# Side-chain swaps in a minibinder against an Hpt protein

The target is an Hpt protein from Desulfovibrionaceae.

Target sequence: MNNLEVINKEWLDSMASTKKEFLTKLFSVFLRDEPARVSKIRVALESESMDELKFLAHSLKGAAATMGADRVREACLNLEYSARDGDKKLSMKNLAQLEHEMKLVYDFMTEFVH

Starting binder sequence: SLEDIEERIKDFAKAAINALAYVVKKLAKEVGDDEEDKEDMEKELEDVIEFLGNAFKDYVKDLLSQ

Structure prediction before any mutation:
């Protein structure tokens, strides 16, 4: 079994009584809305708009928390902190990690909703 | 048909409560006693509720358009 859980197992277990229809809706909303937020995060970083970057990372953190995407949530937290500190170089590294983790979540959710 | 719609809304509400309960449990493990940590937790919970509300609104819209 893979030790890296893209979506937290405890979260999945808590949703076990949920009909597939509702998980599909939650994943579909995430897949619809969050890629644009990641794009805005990248633009904010490139523009050195660090307050906007922090705000967007915080909002994505909330979406990730909702979905049990703990690795994405951690990546958002790290990006939020580096943006708060005004550290563009660290923020670039943290955004790259966030984008990697988001790709894994997109793949998981896309297979689920297919 | 009205009973079916009611049941589907109740099922979505149950799913949303489960997701919220998971987040509350997780954040409670992370928060310390200082005021800044508590404020950060509250802001994250607001975003979680907003996400769930948006998903619920989208679901109801789809349901009523069937």
């Amino acid at each position: 079994m893979n030790n890296l859980e893209v979506i937290n197992k405890e979260w999945l277990d808590s949703m076990a009584s949920t009909k597939k229809e509702f998980l599909t809706k939650l994943f579909s909303v995430f897949l619809r809305d969050e890629p644009a937020r990641v794009s805005k995060i990248r633009v904010a970083l490139e523009s050195e708009s660090m307050d906007e970057l922090k705000f967007l990372a915080h909002s994505l953190k909330g979406a990730a928390a909702t979905m049990g995407a703990d690795r994405v949530r951690e990546a958002c937290l790290n990006l939020e902190y580096s943006a708060r500190d005004g550290d563009k170089k660290l923020s670039m590294k943290n955004l790259a990690q966030l984008e990697h983790e988001m790709k894994l979540v997109y793949d998981f959710m896309t297979e689920f909703v297919h | 048909s009205l009973e079916d719609i009611e049941e589907r809304i109740k099922d979505f509400a149950k799913a949303a409560i489960n997701a919220l309960a998971y987040v509350v449990k997780k954040l409670a493990k992370e928060v310390g006693d200082d005021e800044e940590d508590k404020e950060d937790m509250e802001k994250e919970l607001e975003d979680v509720i907003e996400f769930l509300g948006n998903a619920f609104k989208d679901y109801v819209k789809d349901l009523l358009s069937q």

All structures and binding changes here come from computational predictions for each mutant, not from measurements.

## Ala15 to Asp

If binder Ala15 becomes Asp, would you expect a stronger or weaker binder?

Result: Stronger, by prediction. Ala15, in the binder's first helix, rests against target Thr18 and Phe22. Asp keeps the Phe22 contact and trades Thr18 for a salt bridge to target Lys19, a charge pairing that plausibly explains the gain. Binder Ala19 and Asp58 also pick up target Phe22 and Val29, respectively. This mutant becomes the parent sequence, the basis for further swaps.

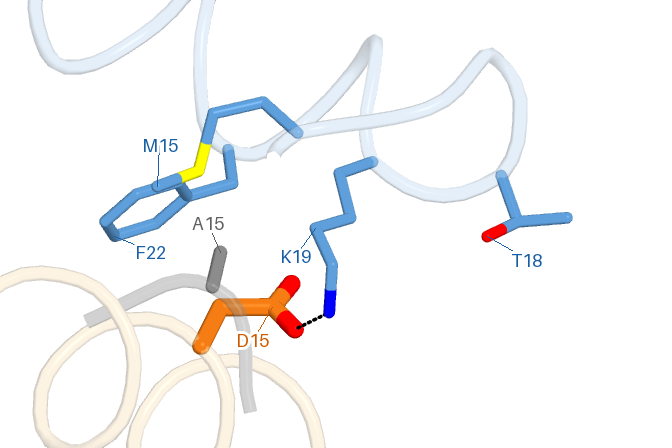
Ala15 to Asp near target Thr18, Lys19 and Phe22, with the old side chain gray, the new one orange and target residues blue. Dashes in these pictures mark polar contacts in a single prediction; the text follows the consensus of the predictions, so the two can differ.

## Asp15 to Arg and Val48 to Leu

After swapping Asp15 to Arg and Val48 to Leu, does predicted binding go down?

Result: Yes, sharply. The binder adopts a different pose. Arg15 meets target Trp11 instead of Lys19 and Phe22, while position 48, in the second helix, moves from target Gly62 to Phe22. Repulsion from Lys19 or crowding at Gly62 could be responsible. The parent sequence stays.

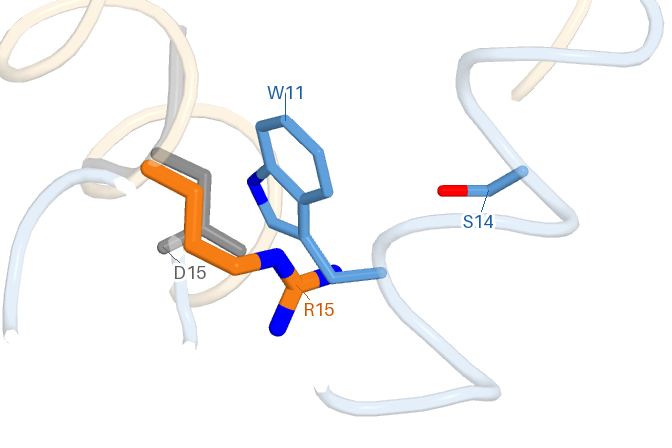
Asp15 to Arg near target Trp11 and Ser14, with the old binder laid onto the new pose.

## Asn18 to Lys

Is Asn18 to Lys predicted to improve on the parent sequence?

Result: Yes, it is an improvement. Asn18, in the first helix, has no steady partner, whereas the longer Lys reaches target Ser17 with a hydrogen bond. Nearby, binder Asp15 gains a hydrogen bond to the backbone of target Lys19, and binder Ala19 meets target Met15. These gains appear to outweigh a lost contact between binder Val23 and target Ala65. Lys18 is carried forward.

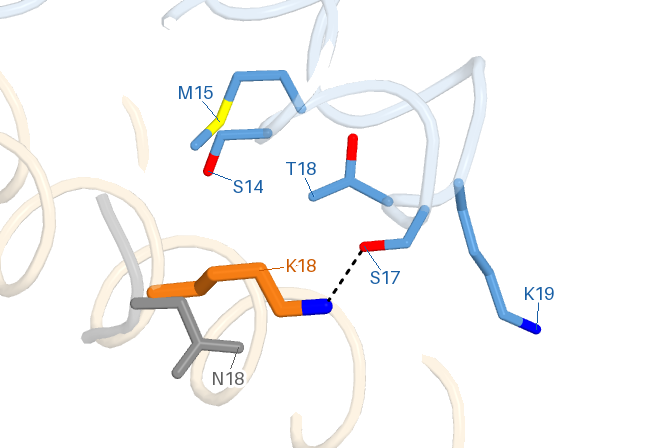
Asn18 to Lys beside target Ser14, Met15, Ser17, Thr18 and Lys19.

## Ala55 to Gln

Would you expect Ala55 to Gln to strengthen or weaken binding?

Result: Predicted binding is far weaker. Ala55, in the second helix, only grazes target Lys25, Leu26 and Val29. With Gln, the binder cannot be placed reliably, so there are no new contacts to interpret. The space may simply be too tight for a longer, polar side chain. Ala55 stays.

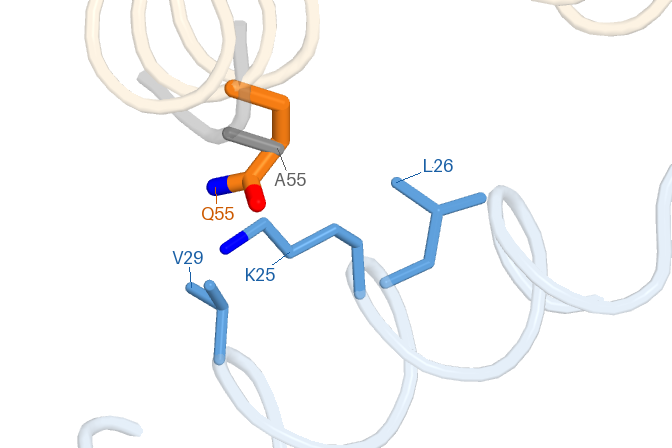
Ala55 to Gln with target Lys25, Leu26 and Val29.

## Lys18 to Leu and Val23 to Gln

With Lys18 to Leu and Val23 to Gln, does modelled binding fall?

Result: Yes, it falls. Leu18 cannot form the side-chain hydrogen bond to target Ser17 and merely brushes it. Gln23 bonds to the backbone of target Ala65, which Val hardly reaches, but binder Tyr22 loses target Asn8 and Glu10. Losing the Ser17 bond is a plausible cost, given the earlier benefit of Lys18, although neither swap is tested alone. Both are dropped.

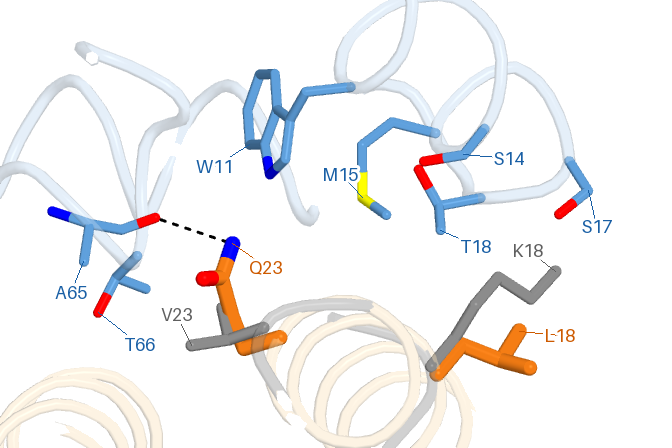
Lys18 to Leu and Val23 to Gln, with target residues including Ser17, Ala65 and Thr66.

## Asp15 to Ile and Phe51 to Val

Does the prediction put Asp15 to Ile with Phe51 to Val ahead of the parent sequence?

Result: No, it is a large step backward. From the second helix, Phe51 spreads across target Val29, Phe30, Ala63, Thr66 and Met67, while the smaller Val reaches only Ala63 and Thr66. Ile15 adds target Met15 but gives up the hydrogen bond to the Lys19 backbone, and binder Ala16 and Ala19 lose their packing. An underfilled hydrophobic patch and a disturbed first helix may both contribute, despite new contacts from binder Tyr22 and Val23. Neither swap is kept.

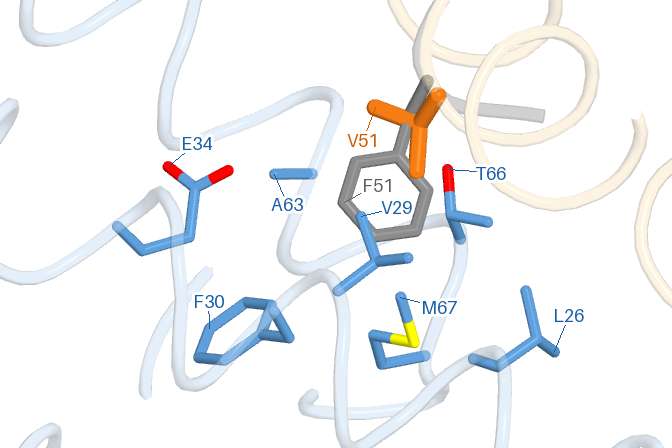
Phe51 to Val among target Val29, Phe30, Ala63, Thr66 and Met67.

## Phe12 to Leu

If Phe12 becomes Leu, should the binder come out stronger or weaker?

Result: Much weaker, as computed. Phe12, in the first helix, lies against target Phe22 and Lys25, and the Leu mutant has no dependable bound arrangement. Leu is hydrophobic too, which suggests that the size and flat face of the ring matter here. Phe12 stays.

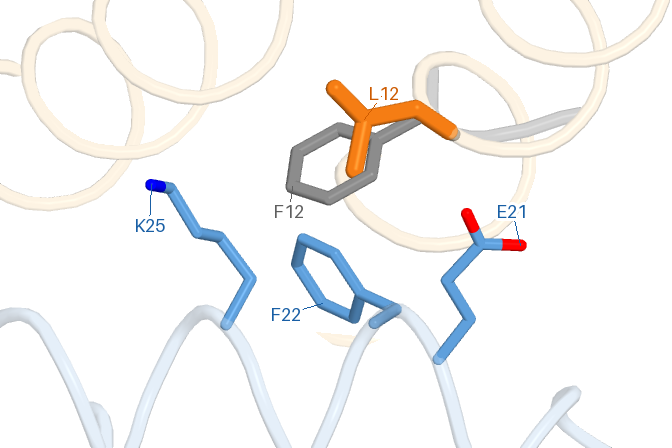
Phe12 to Leu beside target Glu21, Phe22 and Lys25.

## Asp15 to Tyr and Tyr59 to Asn

After Asp15 to Tyr and Tyr59 to Asn, is binding expected to drop?

Result: Yes, steeply. In the parent sequence, Asp15 sits against target Thr18 and Phe22 and bonds to the Lys19 backbone. Tyr59, in the second helix, hydrogen-bonds to target Glu21 and leans on Glu21 and Lys25. The mutant's placement is uncertain, so excess bulk at 15 and lost reach at 59 remain only possible causes. The parent sequence is unchanged.

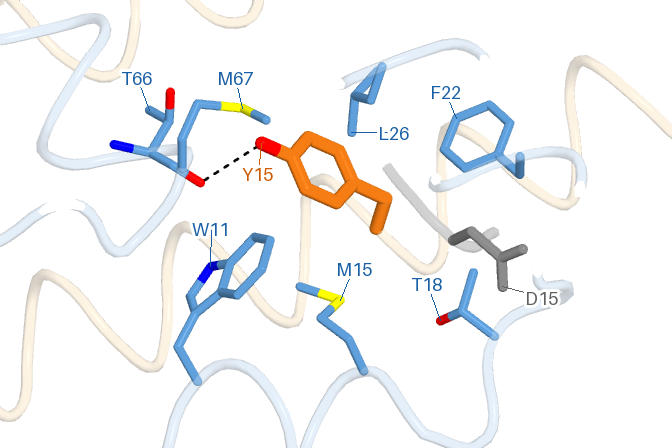
Asp15 to Tyr with target residues including Met15, Thr18 and Phe22.

## Ala19 to Tyr

Is Ala19 to Tyr a predicted improvement on the parent sequence?

Result: No, it is a major setback. Ala19, in the first helix, fits against target Met15 and Phe22. Tyr keeps both, adds target Trp11, Leu26 and Thr66, and bonds to the Thr66 backbone. However, binder Tyr22 loses target Asn8 and Glu10, and binder Asp47 loses its hydrogen bond to target His58. The local gains do not explain the result; the large ring may push the helices out of their preferred seating. Ala19 stays.

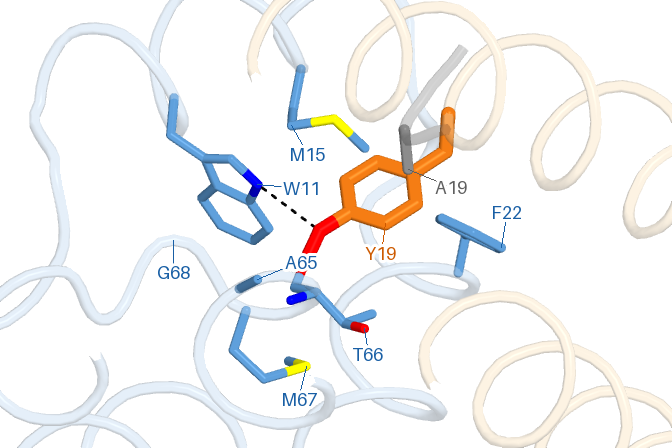
Ala19 to Tyr among target Trp11, Met15, Phe22 and Thr66.

## Arg8 to Glu

Would Arg8 to Glu give a stronger or weaker binder?

Result: Neither; predicted binding is comparable. Arg8, early in the first helix, forms a salt bridge with target Glu21. Glu8 sits near that like charge but finds a new salt bridge with target Lys19, while binder Tyr59 loses its packing against Glu21. The new pairing may offset the losses. Arg8 is retained.

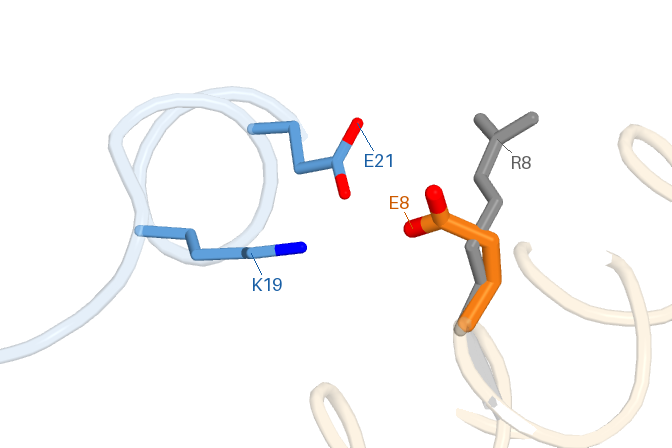
Arg8 to Glu with target Lys19 and Glu21.

## Phe12 to Gln and Asp15 to Leu

Do Phe12 to Gln and Asp15 to Leu together lower computed binding?

Result: Yes, by a wide margin. The swaps remove the ring that meets target Phe22 and Lys25 and the carboxylate that bonds to the target's Lys19 backbone. No trustworthy pose emerges. The loss fits the sensitivity already seen at position 12, but cannot be assigned to either swap. Both are discarded.

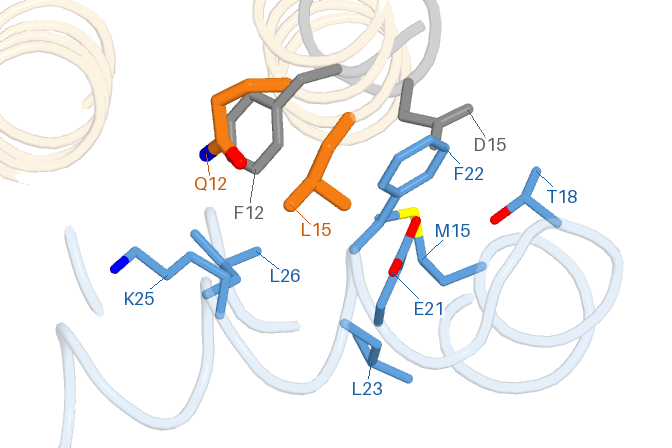
Phe12 to Gln and Asp15 to Leu near target Thr18, Glu21, Phe22 and Lys25.

## Leu52 to Asn

Is Leu52 to Asn expected to outperform the parent sequence?

Result: No, it falls far behind. Leu52, in the second helix, presses against target Thr66, whereas Asn makes only glancing contact. Binder Val23 regains target Ala65. The contact changes are modest for so large a loss; a polar amide may be costly in a place suited to a hydrophobic side chain. Leu52 stays.

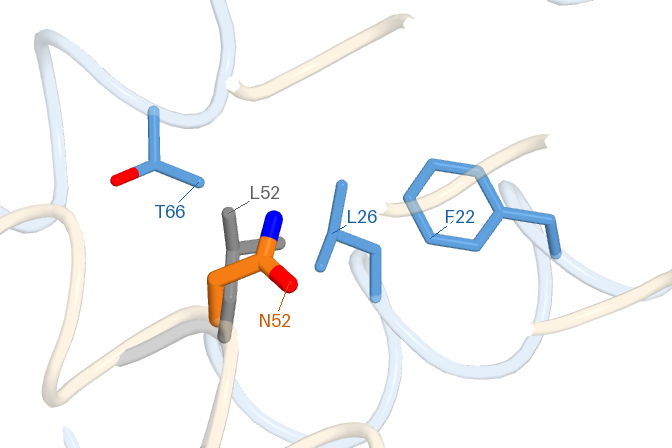
Leu52 to Asn beside target Phe22, Leu26 and Thr66.

## Asp58 to Glu

If Asp58 becomes Glu, would you predict tighter or looser binding?

Result: Neither; the prediction is about the same. Asp58, in the second helix, forms salt bridges with target Lys25 and Arg32 and touches Val29. The longer Glu loses the Lys25 bridge but keeps the rest and lies against Arg32. Either acid seems to suit this positively charged patch. The parent sequence keeps Asp58.

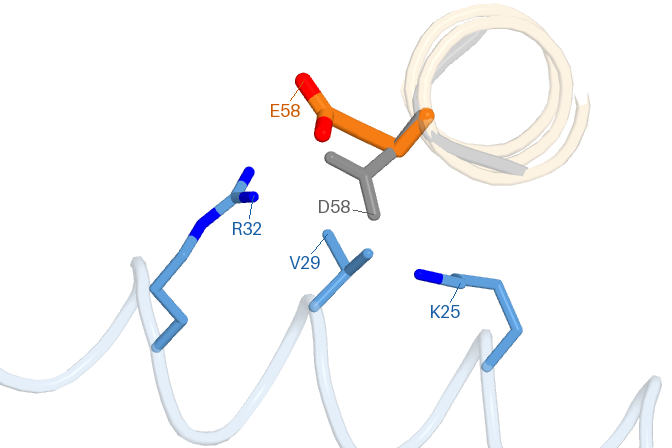
Asp58 to Glu with target Lys25, Val29 and Arg32.

## Asp11 to Pro

After Asp11 to Pro, does predicted binding decline?

Result: Yes, it declines. Asp11 rests against target Lys19 and forms a salt bridge with it, while Pro makes no lasting target contact. Pro also lacks the backbone NH used in helical hydrogen bonding, so strain in the first helix may add to the cost of the lost charge. Asp11 stays.

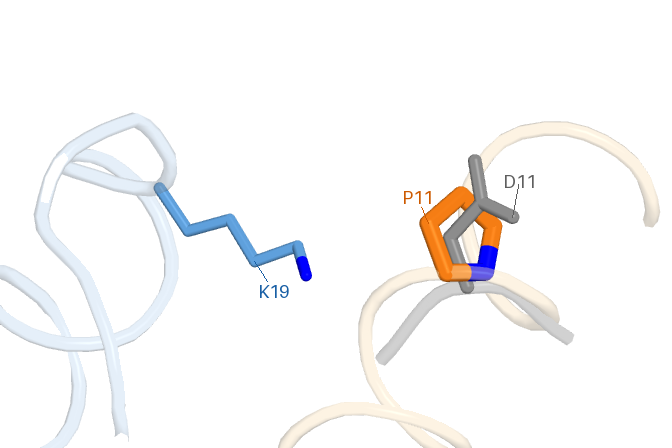
Asp11 to Pro beside target Lys19.

## Tyr22 to Phe and Leu27 to Trp

Are Tyr22 to Phe and Leu27 to Trp together predicted to improve on the parent sequence?

Result: No, the mutant is roughly equal. Both swaps lie in the first helix. Lacking the hydroxyl, Phe22 loses the hydrogen bond to target Asn8, but its ring keeps Glu10 and Trp11 and adds Ser14. Trp27, like Leu, only skims target Arg73. Binder Glu30 loses its salt bridge to Arg73, while binder Glu44 and Val48 gain target Ala65 and Thr66, respectively. These changes may cancel out. Neither swap is adopted.

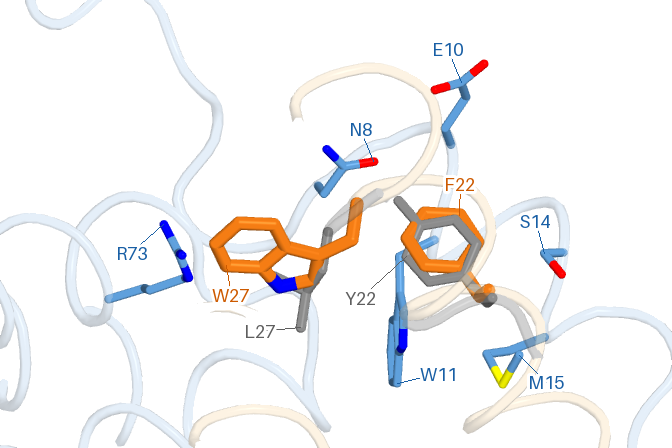
Tyr22 to Phe and Leu27 to Trp with target Asn8, Glu10, Trp11, Ser14 and Arg73.

## Glu6 to Lys and Asp47 to Ser

With Glu6 to Lys and Asp47 to Ser, would you expect a stronger or weaker binder?

Result: Stronger, according to the prediction. Asp47, in the second helix, hydrogen-bonds to target His58; the smaller Ser bonds to the backbone of both His58 and Ser59. Binder Lys43 gains a backbone hydrogen bond with His58, while binder Tyr22 loses target Glu10. Position 6, in the first helix, has no steady target contact as Glu or Lys. A closer fit around Ser47 is plausible, but the charge reversal at 6 could also matter. Both swaps are kept.

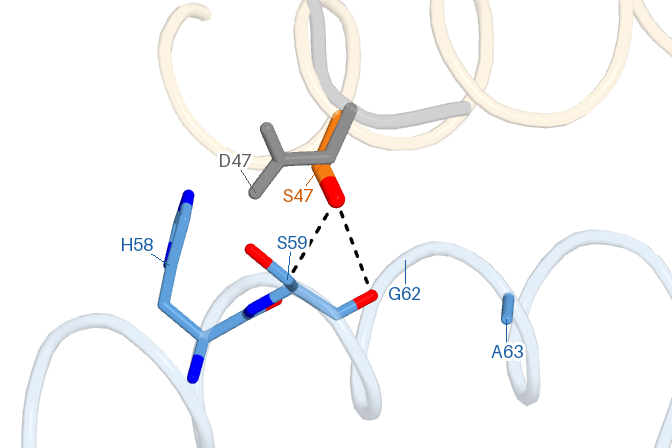
Asp47 to Ser beside target His58, Ser59, Gly62 and Ala63.

## The resulting design

The best design combines Glu6 to Lys, Ala15 to Asp, Asn18 to Lys and Asp47 to Ser. Its predicted binding is far better than that of the starting sequence, and its interface is modelled with confidence.

Final binder sequence: SLEDIKERIKDFAKDAIKALAYVVKKLAKEVGDDEEDKEDMEKELESVIEFLGNAFKDYVKDLLSQ

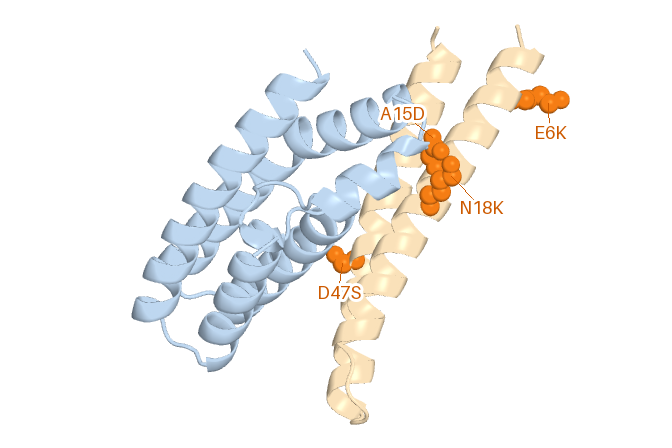
The whole final complex, with the target pale blue, the binder pale orange and side chains that differ from the start as orange spheres.

## What this target wants from a binder

The predictions favor a closely fitted hydrophobic center. They prefer aromatic Phe at binder position 12, against target Phe22 and Lys25, and nonpolar Leu at 52, against target Thr66. Binder Phe51 covers the patch around target Phe30 and Met67, and binder Tyr59 engages target Glu21 and Lys25, although each is changed only alongside another swap. Small Ala is favored at binder positions 19 and 55.

Around that center, the predictions favor well-placed polar groups: binder Asp11 and Asp15 facing target Lys19, and binder Lys18 reaching target Ser17. Binder Ser47, beside the backbone of target His58 and Ser59, is favored in combination with Lys6. There is more latitude elsewhere in the binder, with Arg or Glu at 8, either acid at 58, and Phe22 paired with Trp27 all giving comparable predictions.

The predictions argue against enlarging the alanines at 19 and 55, shrinking the central rings, putting a polar amide at 52 or placing Pro at 11. Every mutant with a bulkier replacement for Asp15 also fares much worse, though always with a second swap present. Extra contacts from a single side chain are a poor guide when they come at the expense of the surrounding fit.